Side-chain edits in a minibinder against TonB

The target was the energy transducer TonB from an unclassified Shewanella.

Target sequence: MKILLLFVVVLLATPQISEAKTRNVYGEVVVTDVEANSATHWQRERQEQPVYPIELARGGVQGCSIVSFDISAGGDTENVEVISSVPNKHLGKYTKKIVKKWNWQSVNDEVITSLEKRTFRIDYCLGGESAAATAAQCKAQVLLNCS

Starting binder sequence: KKKIRRKIFRFKNGRTLNITSILEDEKNPNGYTEKFKFFSKRVSQEDVEEYLDKIDDEDDDDMTIFERFKKQNKYFGLVNDDEYEEEEIEEYEE

Predicted complex (target, then binder):
């Protein structure tokens, strides 16, 4: 009986030791213009960069999504479609939310009167407790198949 | 020179949630580096995916990051952090 009680106390102490550690988990959101070689009339404004969704980060969820959308004559993002979402639908859902907020400015002073369709890939990668480890993982992540 | 934006949530139980965004990182011109801390309990990828399947995505559009954090804590049975102070800091780093 006393041995079982000591064993239970030791087990309780063990989880507490693991829980006491503060962990920094570094994450990156990498935005890739799939059609970067094409001439375009719009460039993305630099107001807000994508923030790694806290819901995905807490679960260690990594992946990518490819989305397509239109840029209106006023520089607004419209008609966002999720083309792919790896490993599950949640990457695409958050990518759609991110891209919907993007605004565009003309690269020249010309007046733009037609819709411009764009395709973007967004990668979500998490590293260990260092920025260097995260950067290495993100280089690998952006090379993975996202279809 | 990097522009750094921090959102710091300080809870009465002494926990801190820190979200740091680095804008226009020279090493990653198409992205940024985000830093955050986890406290108390790790949740699994499977647990998070199950949670995300159950929530209404449209309701999340109006939630602050702290409200989403508390909703997740309630779902996962973590310590309830009832009150917090939010601080946004904008800095430049070499």
């Amino acid at each position: 009986m006393k041995i079982l009680l000591l064993f239970v106390v030791v087990l309780l102490a063990t989880p507490q030791i693991s829980e006491a550690k503060t962990r920094n988990v570094y994450g990156e959101v990498v935005v890739t213009d799939v059609e970067a070689n094409s001439a375009t009339h719009w460039q993305r404004e630099r107001q807000e960069q994508p923030v790694y969704p806290i819901e995905l980060a807490r679960g260690g969820v990594q992946g990518c999504s490819i989305v397509s959308f239109d840029i209106s004559a006023g520089g607004d993002t419209e008609n966002v479609e999720v083309i792919s979402s790896v490993p599950n639908k949640h990457l695409g859902k958050y990518t759609k939310k991110i891209v919907k907020k993007w605004n565009w400015q003309s690269v020249n002073d010309e007046v733009i009167t037609s819709l411009e369709k764009r395709t973007f890939r967004i990668d979500y990668c998490l590293g260990g407790e260092s920025a260097a480890a995260t950067a290495a993982q993100c280089k690998a992540q952006v090379l993975l198949n996202c279809s | 020179k990097k522009k750094i934006r921090r959102k710091i949530f300080r809870f009465k139980n002494g926990r801190t949630l820190n979200i740091t965004s680095i804008l226009e990182d020279e090493k990653n011109p198409n992205g940024y580096t985000e830093k955050f801390k986890f406290f108390s309990k790790r949740v699994s990828q499977e647990d998070v995916e199950e949670y995300l399947d159950k929530i209404d995505d449209e309701d999340d559009d109006d939630m602050t990051i702290f409200e989403r954090f508390k909703k997740q804590n309630k779902y996962f049975g973590l310590v309830n952090d009832d009150e917090y102070e939010e601080e946004e800091i904008e800095e430049y780093e070499e």

Nothing was measured experimentally; all structures and binding effects were computational predictions.

1. The variant combining Asn30 to Gln and Leu52 to Phe looked like a step backward in predicted binding and was dropped. Binder Asn30 had only grazed target Val31, whereas Leu52, in the binder's first helix, had rested against target Glu55, His90 and Tyr94. A larger ring may have crowded that site, but the variant could not be placed reliably.

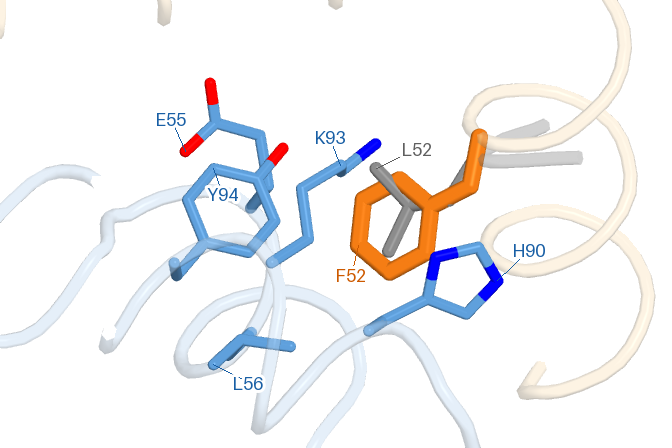
Leu52 to Phe near target Glu55, His90 and Tyr94, with the old side chain gray, the new one orange and target residues blue. Each close-up shows one of several predicted models, with close polar atoms joined by dashes; the description keeps to bonds found in a majority of the models.

2. Applied to the starting design, Phe69 to Leu and Asn73 to Ile were predicted to be binding-neutral and were not kept. In the binder's second helix, Leu69 preserved the ring's contact with target Arg58 and added target Ile54, while Ile73 gave up a hydrogen bond to that arginine. The pose shifted, and gains may have offset losses.

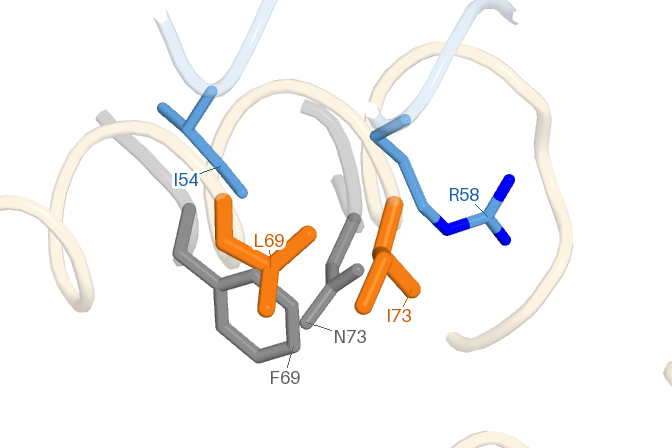
Phe69 to Leu and Asn73 to Ile beside target Ile54 and Arg58.

3. Following Phe36 to Lys and Asn73 to Arg, the complex showed impaired predicted binding, and both edits were discarded. Phe36, on the binder's third strand, had packed against target Val25, Ala57 and Leu126. Positive charges plausibly suited neither this hydrophobic patch nor target Arg58, the partner of binder Asn73, although no dependable pose emerged.

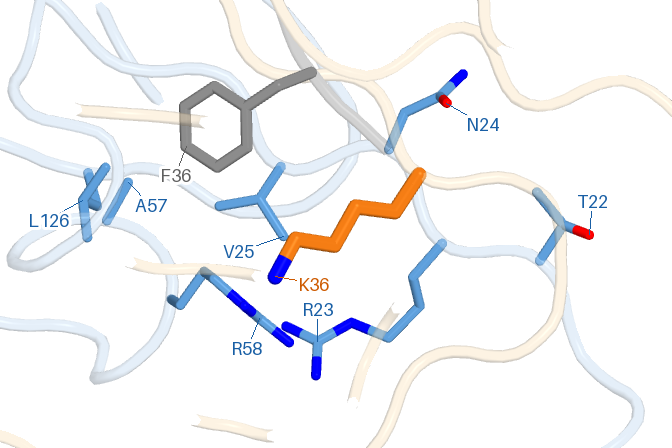
Phe36 to Lys, laid onto the earlier pose, near target Val25, Ala57 and Leu126.

4. Taken on its own, Gln45 to His appeared binding-neutral in the prediction, so glutamine stayed. This first-helix residue had lain against target Gly59 and Val61. The variant's placement was uncertain, leaving open whether histidine did likewise.

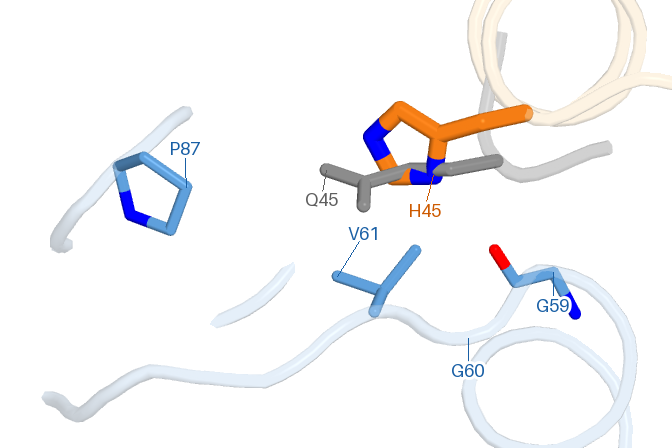
Gln45 to His near target Gly59, Gly60, Val61 and Pro87.

5. The binder carrying Asn30 to Gln and Glu34 to Asp matched the starting design in predicted binding and was not adopted. Neither new residue held a steady contact, although binder Glu34 had packed against target Val51 and Tyr52 and hydrogen-bonded to the latter's backbone. Those third-strand contacts therefore seemed dispensable.

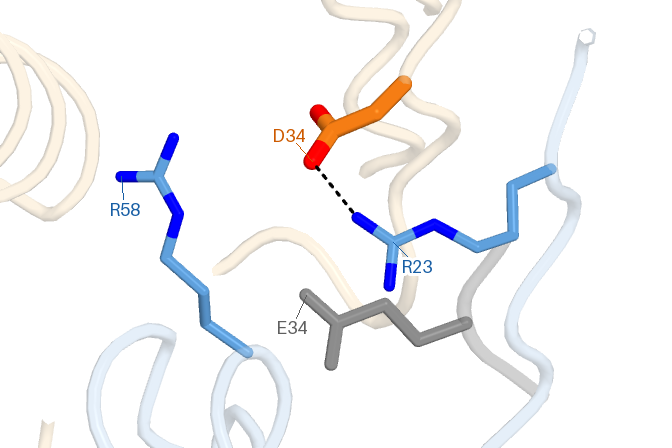
Glu34 to Asp, with the old binder laid onto the new pose and target Arg23 and Arg58 drawn.

6. The Glu49 to Phe variant looked like a large improvement in predicted binding and became the best design so far. In the first helix, glutamate had hydrogen-bonded to target Asn88; phenylalanine instead packed against target Val61, Asn88 and Leu91. Covering this largely nonpolar patch with a ring probably explained the gain. As the pose shifted, binder Gln45 also hydrogen-bonded to the backbone of target Gly60, and binder Asp53 formed a salt bridge with target Lys89.

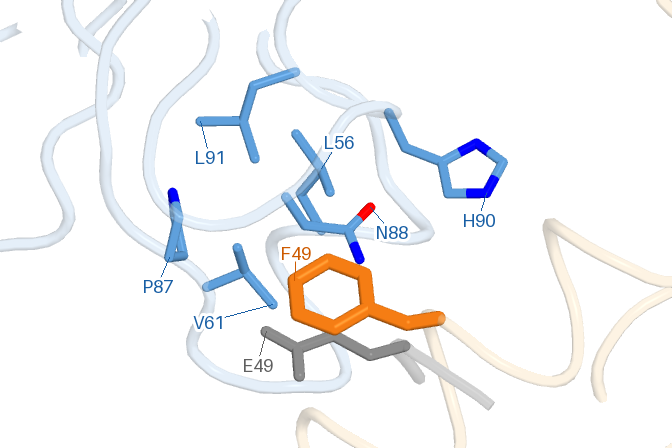
Glu49 to Phe near target Val61, Asn88 and Leu91.

7. Applied to the best design so far, Thr33 to Asn and Phe49 to Leu disfavored predicted binding and were rejected. Binder loop position 33 had no stable contact in either form. Leu49 merely brushed target Val61, Asn88 and His90 in an altered pose, suggesting that a smaller hydrophobic side chain could not replace the ring.

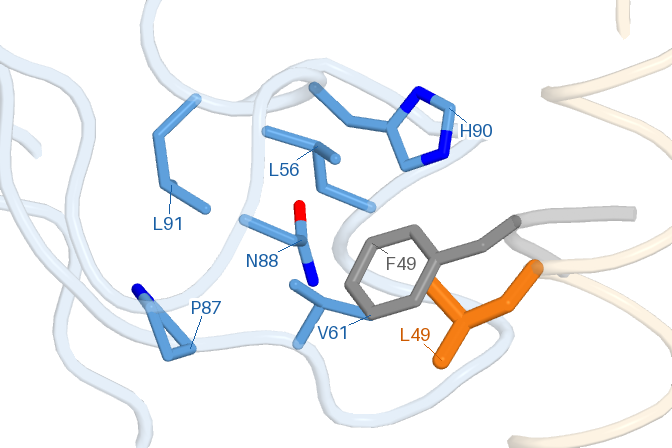
Phe49 to Leu near target Val61, Asn88, His90 and Leu91.

8. Following Val43 to Leu and Phe69 to Tyr, the complex showed improved predicted binding, and both edits were carried forward. Binder loop residue 43 still packed against target Arg58 and now shared a backbone-to-backbone hydrogen bond with it. Binder Tyr69 retained packing on target Ile54 and Arg58 and bonded to the arginine through its own backbone. The shifted pose also added hydrogen bonds to target Glu28, Val29 and Val31. Neither edit could be credited separately.

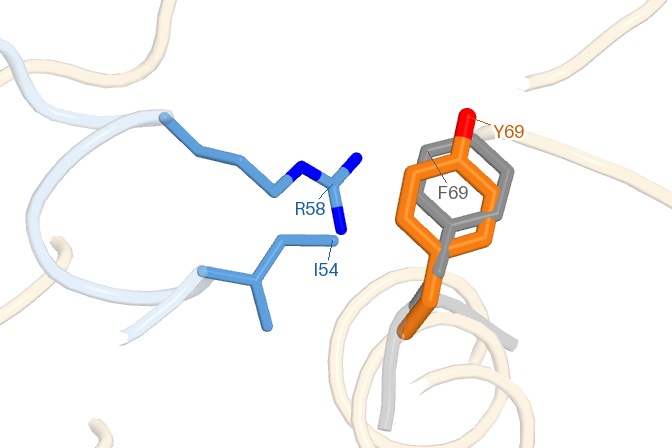
Phe69 to Tyr beside target Ile54 and Arg58.

9. Taken together, Leu17 to Phe and Arg68 to Tyr appeared to disfavor predicted binding strongly and were dropped. Phe17, on the binder's second strand, made fuller contact with target Ile54. Tyr68, in its second helix, still lay against target Glu55 but lacked arginine's salt bridge. Losing that charge pair, along with hydrogen bonds elsewhere, probably outweighed the added packing.

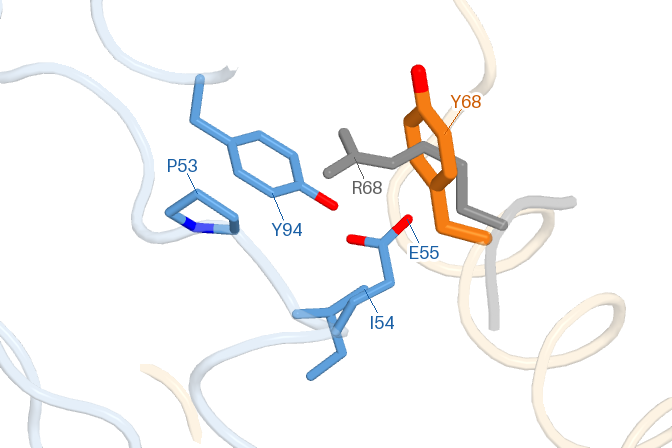
Arg68 to Tyr near target Ile54, Glu55 and Tyr94.

10. The binder carrying Lys37 to Ile and Tyr69 to Glu underperformed the best design so far in predicted binding and was set aside. Third-strand position 37 touched the target only lightly before and after. Binder Glu69 still met target Arg58 but lost the hydrogen bond to it and the packing on target Ile54 as the pose moved. Nonpolar surface seemed more useful here than a complementary charge.

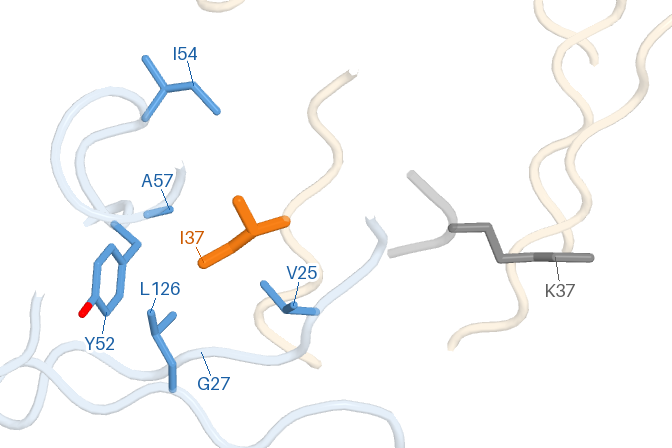
Lys37 to Ile, with the old binder laid onto the new pose, near target Val25 and Gly27.

11. The variant combining Lys35 to Tyr and Ser40 to Asp looked like an improvement in predicted binding and became the best design so far. On the third strand, lysine had packed against target Asn24 and Tyr26, whereas tyrosine only skimmed the latter. In the adjoining loop, Asp40 replaced serine's hydrogen bond to target Arg58 with a salt bridge. That pairing plausibly helped, although the edits were not separated and the new pose lost the bonds to target Glu28, Val29 and Val31.

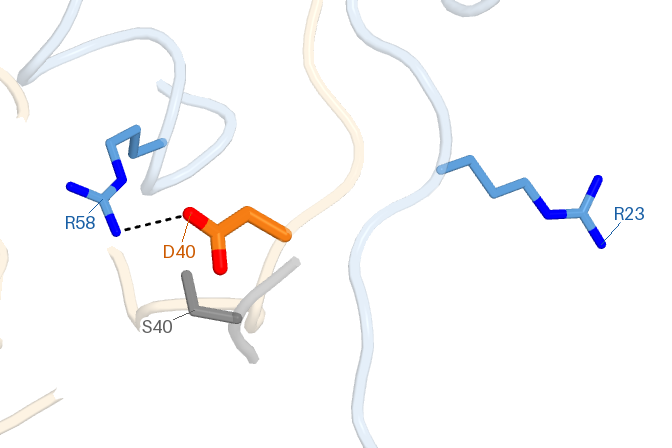
Ser40 to Asp near target Arg23 and Arg58.

12. Applied to the best design so far, Phe36 to Asp and Arg42 to Gln sharply disfavored predicted binding and were rejected. Binder Phe36 had covered target Tyr52, Ile54 and Ala57, while its loop residue Arg42 had made only glancing contacts. Neither replacement engaged the target steadily, and the displaced binder lost its Phe38 and Asp40 contacts with target Arg58. As in variant 3, charge seemed a poor substitute for the ring.

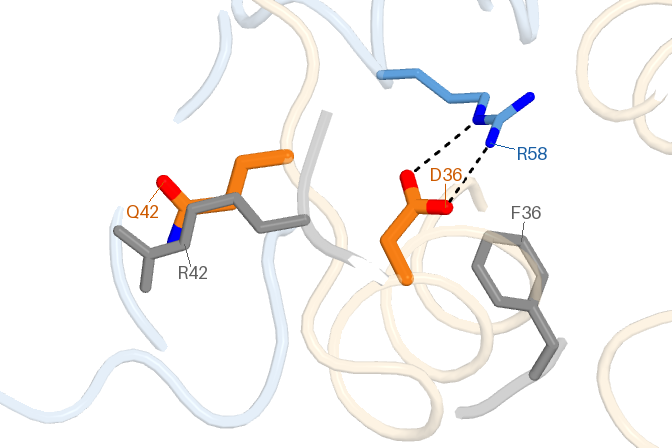
Phe36 to Asp and Arg42 to Gln, with the old binder laid onto the new pose and target Arg58 drawn.

13. Following Phe9 to Tyr and Asp60 to Phe, predicted binding was essentially unchanged, and neither edit was kept. First-strand position 9 had no lasting target contact either way. In a binder loop, Asp60 had paired with target Lys97 while sitting near the like-charged target Glu55. Phenylalanine packed on that glutamate instead, removing an attraction and a repulsion that may have balanced.

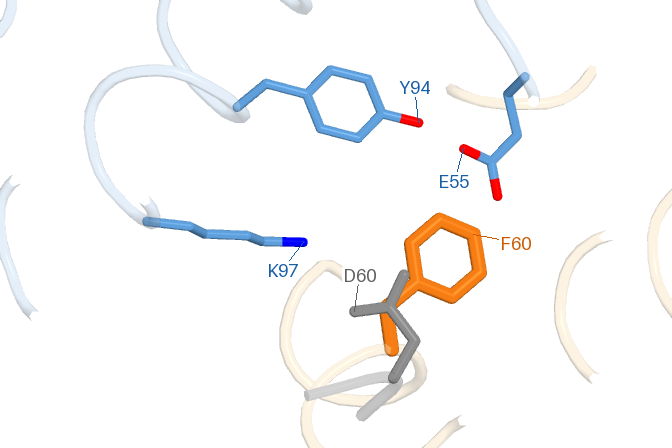
Asp60 to Phe near target Glu55, Tyr94 and Lys97.

14. Taken on its own, Leu43 to Glu appeared to disfavor binding in the prediction, so leucine stayed. Glutamate kept the backbone hydrogen bond with target Arg58 and exchanged packing for a salt bridge, but binder Asp40 lost its own bridge to that residue. The two acids probably competed for one arginine.

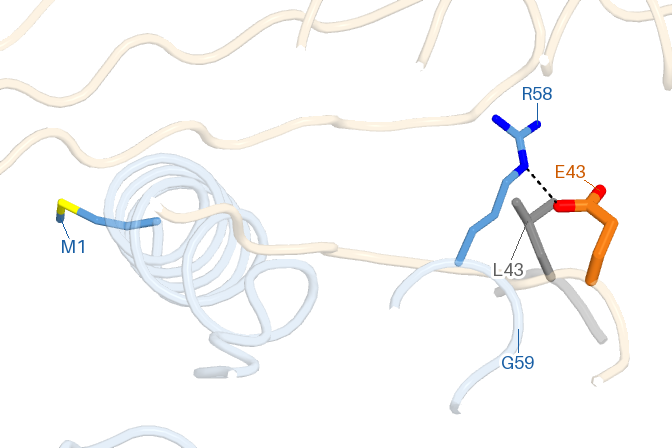
Leu43 to Glu near target Arg58 and Gly59.

15. The binder carrying Tyr32 to Arg and Lys37 to Ile fell short of the best design so far in predicted binding and was discarded. Binder loop position 32 remained peripheral. Ile37 gained a backbone hydrogen bond with target Val25, but in the shifted pose binder Phe36 left target Tyr52, Ile54 and Ala57 for Tyr26. The new contacts apparently did not compensate for moving that ring.

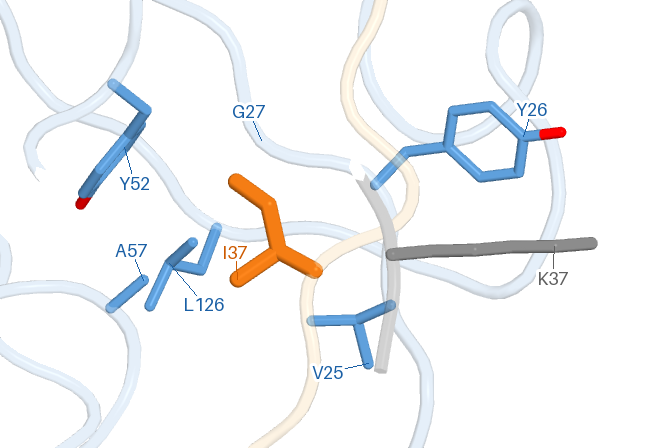
Lys37 to Ile near target Val25, Tyr26 and Gly27.

16. The variant combining Asn28 to Asp and Arg68 to Val looked like a large step backward in predicted binding and was not kept. Binder loop position 28 gained only faint contact with target Arg46 and Gln49. Val68 packed against target Ile54 and Glu55 but could not form arginine's salt bridge. Together with variant 9, this suggested that position 68 needed its positive charge, though neither variant isolated it.

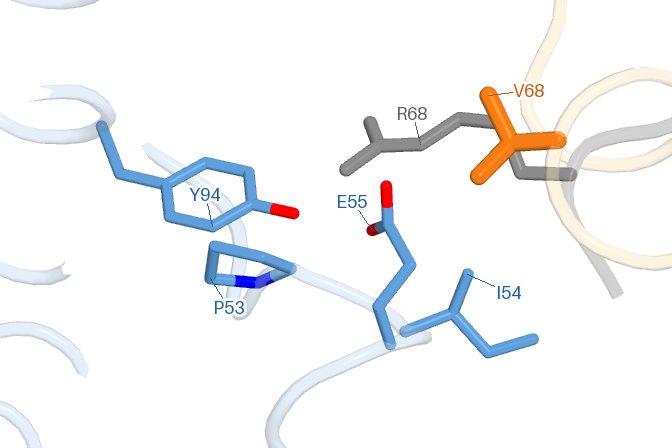
Arg68 to Val near target Ile54, Glu55 and Tyr94.

The best design overall was variant 11, predicted to bind far better than the start and modelled with a confident interface. It carried Lys35 to Tyr, Ser40 to Asp, Val43 to Leu, Glu49 to Phe and Phe69 to Tyr.

Final binder sequence: KKKIRRKIFRFKNGRTLNITSILEDEKNPNGYTEYFKFFDKRLSQEDVFEYLDKIDDEDDDDMTIFERYKKQNKYFGLVNDDEYEEEEIEEYEE

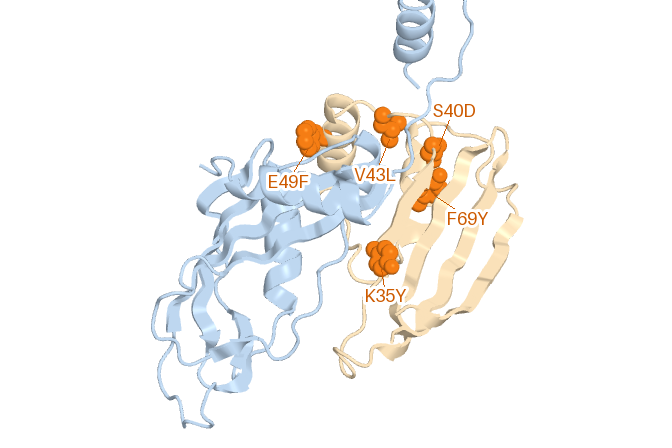
The final complex, with the target pale blue, the binder pale orange and side chains differing from the start as orange spheres.

Against this target, the predictions favored aromatic rings on two hydrophobic patches: binder Phe49 on target Val61 and Leu91, the only gain traced to a single edit, and binder Phe36 and Phe38 around target Ile54 and Ala57. They also favored surrounding target Arg58 with one acid, binder Asp40, plus packing and backbone hydrogen bonds from binder Leu43 and Tyr69. Target Glu55 was best served by a positive partner, binder Arg68, with binder Leu52 packed alongside. The predictions weighed against charge at binder position 36, acids at 43 or 69, leucine in place of the ring at 49, and uncharged replacements at 68, although most of this evidence came from paired edits.